# Nanobody substitutions against Q9YBD5

The nanobody covers a surface of the target protein, UniProt Q9YBD5, built mostly from helices and loops. It includes a hydrophobic patch of phenylalanine and leucine, an acidic helix, and a loop bearing prolines and arginines.

Target sequence: MEGEGLLVRKIRSGVVIDHIPPGRAFTMLKALGLLPPRGYRWRIAVVINAESSKLGRKDILKIEGYKPRQRDLEVLGIIAPGATFNVIEDYKVVEKVKLKLPEESQGVLRCPNPTCITRKEREKAVSKMVLVSQDPPAYRCVYCGTTVMGDEIHDLISP

Starting nanobody: EVQLVESGGGVVQPGGSLRLSCAASGFMFSEYAMSWVRQAPGKGPEWVSSIYSNTGRTMYADSVKGRFTISRDNSKNTLYLQMNSLRPEDTALYYCAKDFHSWMKHDWSSQGTLVTVSS

This is the structural model for those sequences.
Amino acid sequence: MEGEGLLVRKIRSGVVIDHIPPGRAFTMLKALGLLPPRGYRWRIAVVINAESSKLGRKDILKIEGYKPRQRDLEVLGIIAPGATFNVIEDYKVVEKVKLKLPEESQGVLRCPNPTCITRKEREKAVSKMVLVSQDPPAYRCVYCGTTVMGDEIHDLISP
Amino acid sequence: EVQLVESGGGVVQPGGSLRLSCAASGFMFSEYAMSWVRQAPGKGPEWVSSIYSNTGRTMYADSVKGRFTISRDNSKNTLYLQMNSLRPEDTALYYCAKDFHSWMKHDWSSQGTLVTVSS
């Protein structure tokens, strides 16, 4: 009786990401380095295609015991701007952040241009990508001017 | 563990064709862009081609554009490189790589597959 209405139990500590556009939960796990096999060390619940009053449909991600790194909010903001990032302690939300596209990314988004100076082993240059459009999302490399947009941006996130 | 196994290399005459395959396991193949990289004897790695995970859009080095075609089959966890109009300068050890390959980093869990173009 009690278990039939509960899809995923509350977590004591960790992270809950809500209002994820449908189809992006696994992309988020990839970007956090939490896909299998490494993800097997974490208790992770993924809800796919749940109903959402705000989005129509959404994904939800719960990661028990996870302590987010400083770069994680940037990474998740690139994948799911507008999603809600909740930090949980003692079963309570202690911090809530609305994810957003960063205005610039240094060392996180790689340039897709294979001849870019940031792709050359010898040069040691760190990538820098600047936001040039919110909708659709688009970033431009400051070194070579290459622009990437939409879902292709997700493939450029550094591990 | 991540495994990438290349095959399909061999000896071929100039102007010939070969199709390389890369069998992938140990990761969610469909979530990653994939690349081909080659290394000629005595030279450093050279990026050949990449394919995006979501859109399937392809990119090619100028030296191979129009002659090589990258493709993927996510249902078989397999990456392909169709090489046409082969030239002696295409002689190299060919590797597939998980993710967009950079000159500074390569996931070399594999031995590659040798392509030799000679008469």

Every structure here is a computed model, and every outcome is a prediction rather than a measurement. Numbering is sequential along each chain, with no antibody scheme.

At the start, the binder's first recognition loop (CDR1) lies against target Phe26, Thr27, Lys30 and Leu35. CDR2 meets the acidic helix around target Glu152 and Asp155, while CDR3 reaches target Arg110, Glu121, Asp155 and Leu156. Each step is built on, and compared with, the best design so far, called the current lead.

## Step 1: M28Y

Problem. What happens when the flexible Met28 in CDR1 becomes tyrosine?

Solution. The substitution is predicted to be harmless but no improvement, so the starting design remains the current lead. Methionine rests against target Phe26 and Leu35. Tyrosine keeps Leu35, touches target Pro36 and hydrogen-bonds to its backbone, but leaves Phe26. Binder Lys98 also comes near the similarly charged target Arg38, so gains and costs may cancel.

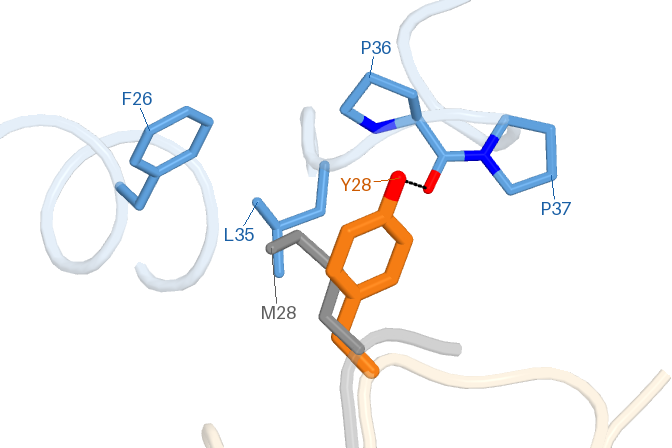
M28Y with target Phe26, Leu35, Pro36 and Pro37, showing the old side chain in gray, the new in orange and the target's residues in blue. In every panel, a dashed line is a polar contact in that particular model; the discussion ignores those that don't recur across predictions.

## Step 2: M28F

Problem. How does phenylalanine, the same ring without a hydroxyl, fare there?

Solution. It is computed to be neutral and is not kept. The ring retains target Phe26 and Leu35 and adds Pro36. Elsewhere, binder Glu31 loses target Leu35, while CDR3 gains contacts with target Pro114 and Glu121. The contacts do not explain why these additions bring no benefit.

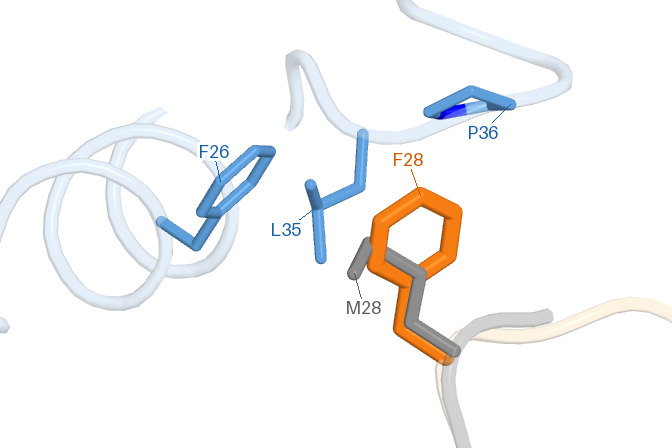
M28F beside target Phe26, Leu35 and Pro36.

## Step 3: W103Y

Problem. What follows from exchanging Trp103 in CDR3 for the smaller tyrosine?

Solution. This is predicted to be harmless, and the current lead stands. Tryptophan only grazes target Arg119, Lys120 and Glu121, whereas tyrosine hydrogen-bonds to the backbone of target Pro114. There is probably little packing to lose, and the new bond may merely replace one to water.

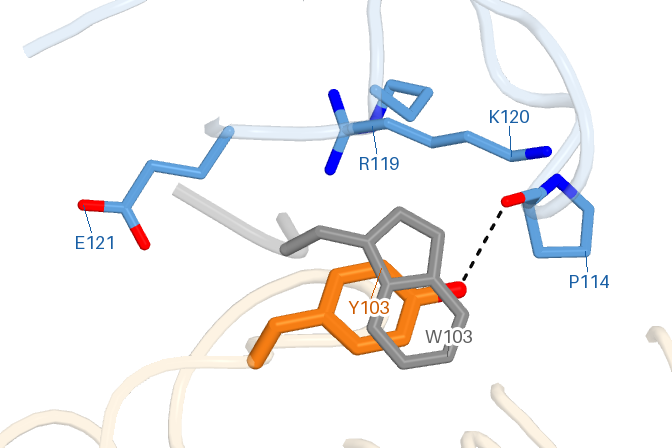
W103Y with target Pro114, Arg119, Lys120 and Glu121.

## Step 4: M28W

Problem. What does tryptophan, the largest aromatic side chain, do in place of binder Met28?

Solution. It is predicted to boost binding and joins the current lead. Trp28 keeps target Phe26 and Leu35 and adds Pro36, while binder Trp103 settles against target Pro114. Phenylalanine reaches the same three residues without benefit, so the difference may lie in how fully the broader double ring covers this hydrophobic patch.

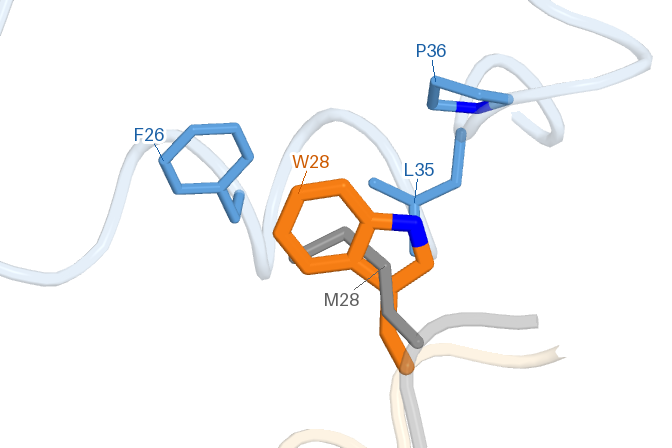
M28W beside target Phe26, Leu35 and Pro36.

## Step 5: D99G

Problem. How does the design respond when Asp99 in CDR3 becomes glycine?

Solution. The substitution is computed to be unfavorable, so Asp99 stays. Aspartate forms a salt bridge with target Arg110, while glycine makes no lasting contact. Packing against target Pro36, Pro114 and Leu156 also diminishes. Losing the charge pair is a likely cause, and glycine's flexibility may loosen the loop.

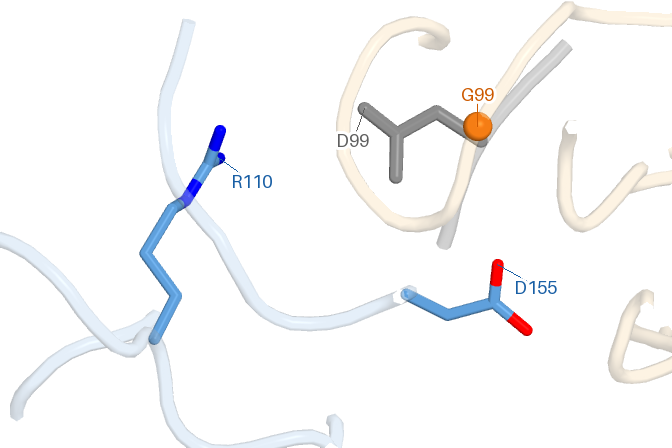
D99G with target Arg110 and Asp155.

## Step 6: T55S and H101Y

Problem. What is the joint effect of serine for Thr55 in CDR2 and tyrosine for His101 in CDR3?

Solution. The pair is predicted to be helpful, and both are carried forward. Beforehand, Thr55 touches and hydrogen-bonds to target Glu152, and His101 does likewise with target Arg110. Afterward the binder shifts, neither new residue holds a consistent contact, and binder Asp99 loses its salt bridge. The contacts do not explain the gain, and neither substitution can be credited alone.

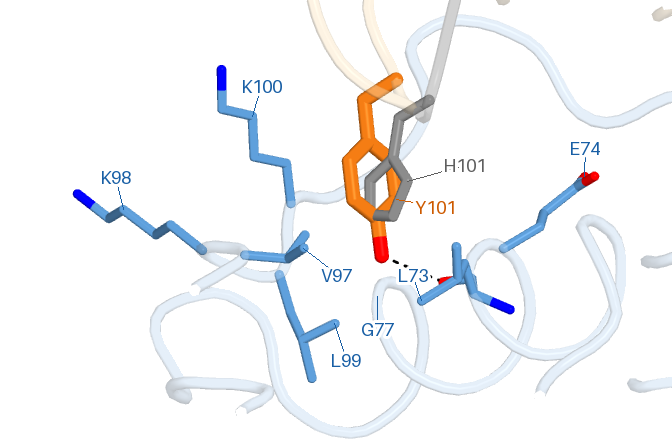
H101Y, with the old binder overlaid on the new pose, near target Leu73, Glu74, Gly77 and Val97 through Lys100.

## Step 7: A33D and Y101H

Problem. What if Ala33 in CDR1 becomes aspartate while binder Tyr101 returns to histidine?

Solution. Together they are predicted to be very harmful and are dropped. Neither position has a stable contact in the current lead, and the variant cannot be placed reliably on the target. Ala33 lies against target Asp155 in the starting design, so charge repulsion is plausible, but losing Tyr101 could also be responsible.

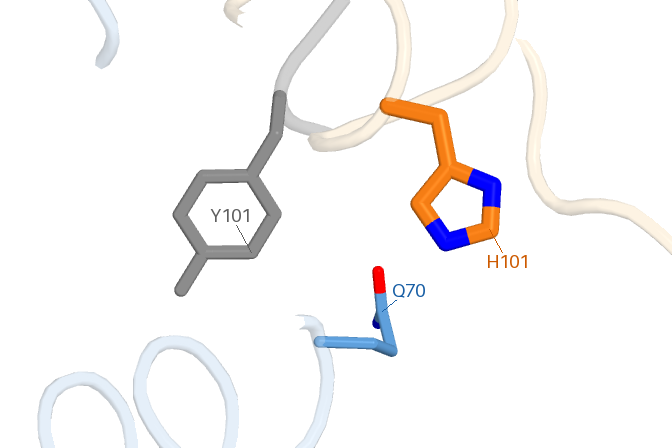
Y101H near target Gln70, with the old binder overlaid on the new pose.

## Step 8: S53H

Problem. How does histidine compare with the small Ser53 in CDR2?

Solution. It is predicted to diminish binding sharply, so serine stays. Ser53 has no persistent contact in the current lead, and the variant finds no dependable orientation. In the starting design, Ser53 makes hydrogen bonds to target Asp155, a close approach that a bulky ring might obstruct.

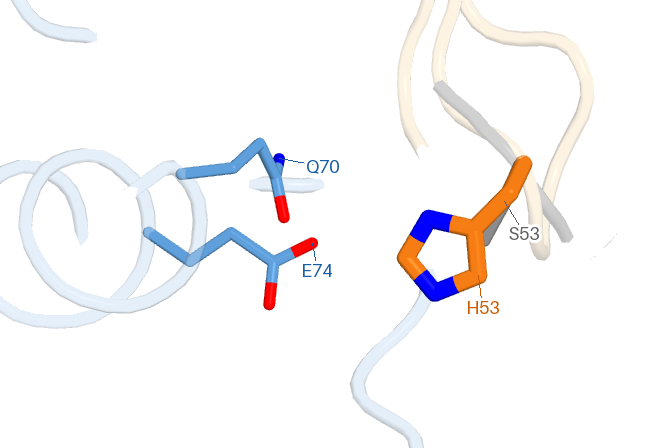
S53H near target Gln70 and Glu74, with the old binder overlaid on the new pose.

## Step 9: W28L

Problem. What comes of replacing binder Trp28 with leucine?

Solution. The result is computed to be strongly unfavorable, and tryptophan is retained. Trp28 lacks a consistent contact in the current lead and the variant's placement is uncertain, so contacts offer no direct explanation. Step 4 suggests that leucine, though hydrophobic, may cover too little of the target's patch.

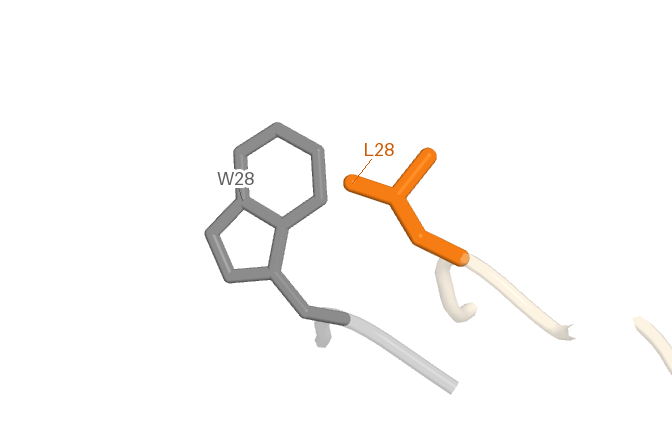
W28L, with no target residue close enough to be drawn.

## Step 10: W28Y and Y101H

Problem. How does the binder fare with tyrosine for Trp28 and histidine for Tyr101?

Solution. This combination is predicted to be very harmful and is set aside. Neither original residue has a settled partner in the current lead, and no trustworthy complex emerges for the variant. Both substitutions remove residues introduced in favorable steps, but their shares of the loss cannot be separated.

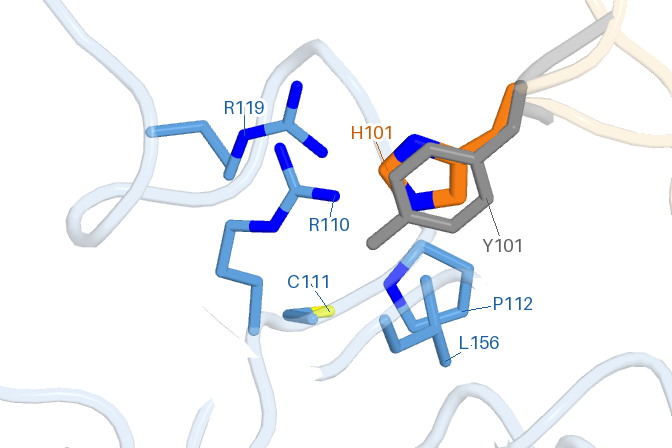
Y101H, with the old binder overlaid on the new pose, among target Arg110, Cys111, Pro112, Arg119 and Leu156.

## Step 11: R57N

Problem. What happens when Arg57 in CDR2 becomes the shorter, uncharged asparagine?

Solution. The substitution is predicted to diminish binding greatly, so arginine remains. Arg57 holds no regular contact in the current lead, and the variant has no well-defined position. In the starting design, Arg57 forms a salt bridge with target Glu152, suggesting that its reach and charge suit the acidic helix.

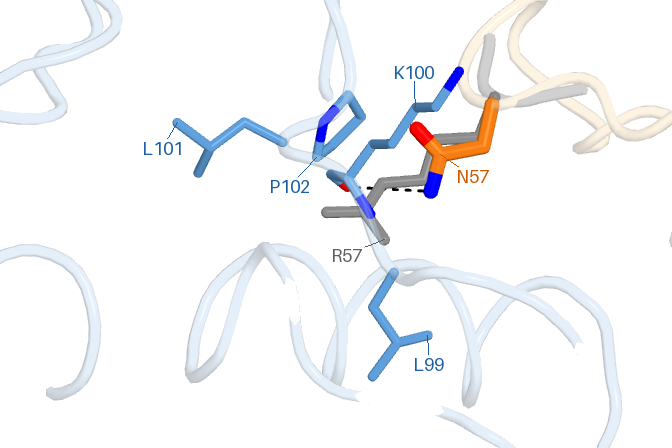
R57N near target Leu99, Lys100, Leu101 and Pro102, with the old binder overlaid on the new pose.

## Step 12: M104E

Problem. What is the effect of a negatively charged glutamate in place of Met104 in CDR3?

Solution. It is predicted to boost binding greatly, and this variant becomes the current lead. Where methionine has no lasting contact, Glu104 forms salt bridges with target Arg110 and Arg119. The binder shifts, and its Arg57 gains a hydrogen bond to the backbone of target Thr147. Pairing one carboxylate with two arginines probably anchors CDR3 on the basic loop.

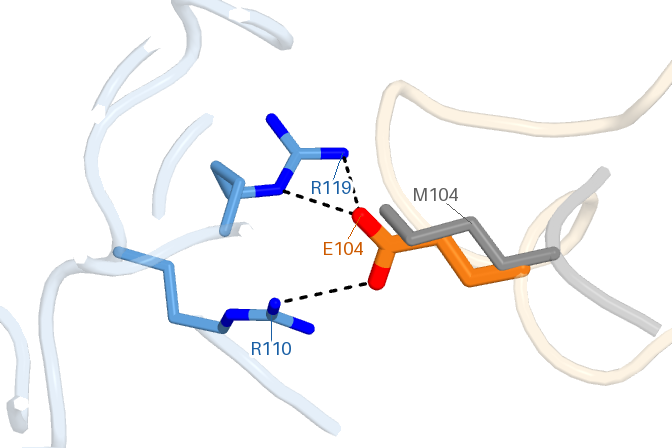
M104E with target Arg110 and Arg119, the old binder overlaid on the new pose.

## Step 13: F100E

Problem. What does glutamate do in place of Phe100, also in CDR3?

Solution. Here it is computed to be highly unfavorable and is not kept. Phe100 nestles against target Pro112, Asp155 and Leu156, with a backbone hydrogen bond to target Arg119. The glutamate variant has no reliable placement. It probably sacrifices nonpolar packing while bringing negative charge close to Asp155.

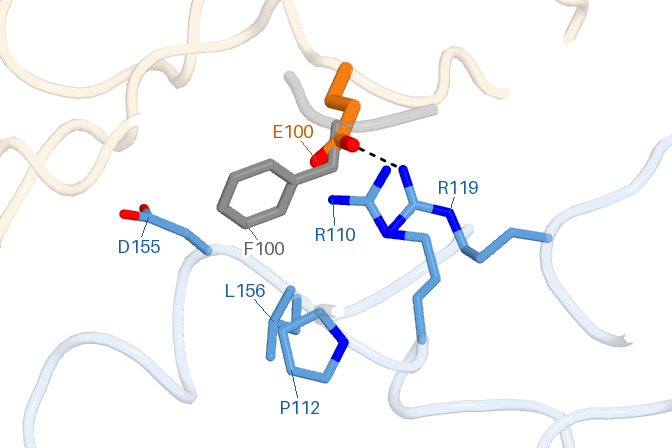
F100E with target Arg110, Pro112, Arg119, Asp155 and Leu156.

## Step 14: F100K

Problem. How does the opposite charge, lysine, fare in place of binder Phe100?

Solution. Lysine is also predicted to be very harmful, so phenylalanine stays. Lys100 keeps the backbone hydrogen bond to target Arg119 but loses all the ring's packing. The binder shifts, breaking hydrogen bonds from its Glu31 to target Thr27 and from its Arg57 to target Thr147. Since both charges fare badly, the site likely needs a nonpolar side chain.

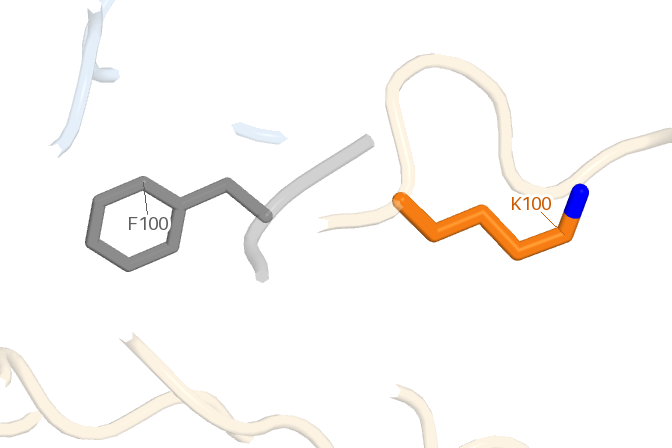
F100K, with the old binder overlaid on the new pose and no target residue close enough to be drawn.

## The final design

The best design overall comes from step 12 and carries M28W, T55S, H101Y and M104E. It is computed to be far more favorable than the start, with a confidently modeled interface.

Final nanobody: EVQLVESGGGVVQPGGSLRLSCAASGFWFSEYAMSWVRQAPGKGPEWVSSIYSNSGRTMYADSVKGRFTISRDNSKNTLYLQMNSLRPEDTALYYCAKDFYSWEKHDWSSQGTLVTVSS

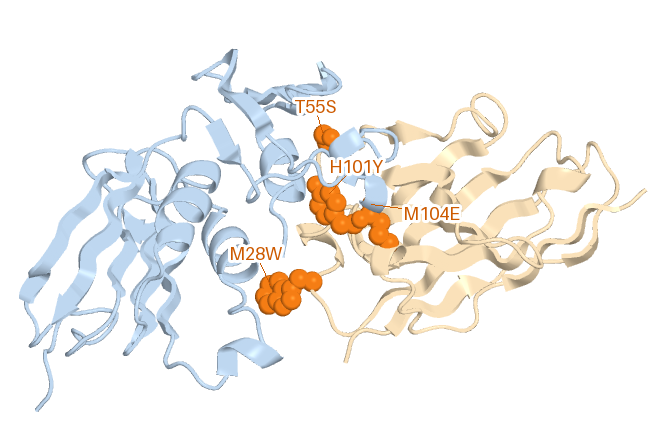
The whole final complex, with the target pale blue, the binder pale orange and the side chains that differ from the start as orange spheres.

## What this target wants from a binder

The predictions favor two aromatic anchors: binder Trp28 on target Phe26 and Leu35, and binder Phe100 against target Pro112, Asp155 and Leu156.

At the basic loop they favor acidic side chains, above all binder Glu104 paired with target Arg110 and Arg119. Binder Asp99 is preferred to glycine, although its salt bridge is absent from the final model. Binder Tyr101 lies against both arginines in that model, but is never tested alone.

Along the acidic helix they favor small polar residues and a long positive one. Binder Ser53 hydrogen-bonds to target Asp155, while binder Ser55 and Arg57 engage target Glu152.

The binder changes they disfavor are leucine at position 28, histidine's bulk at 53, losing the arginine at 57, and either charge at 100. Returning position 101 to histidine is also predicted to be harmful when paired with A33D or W28Y.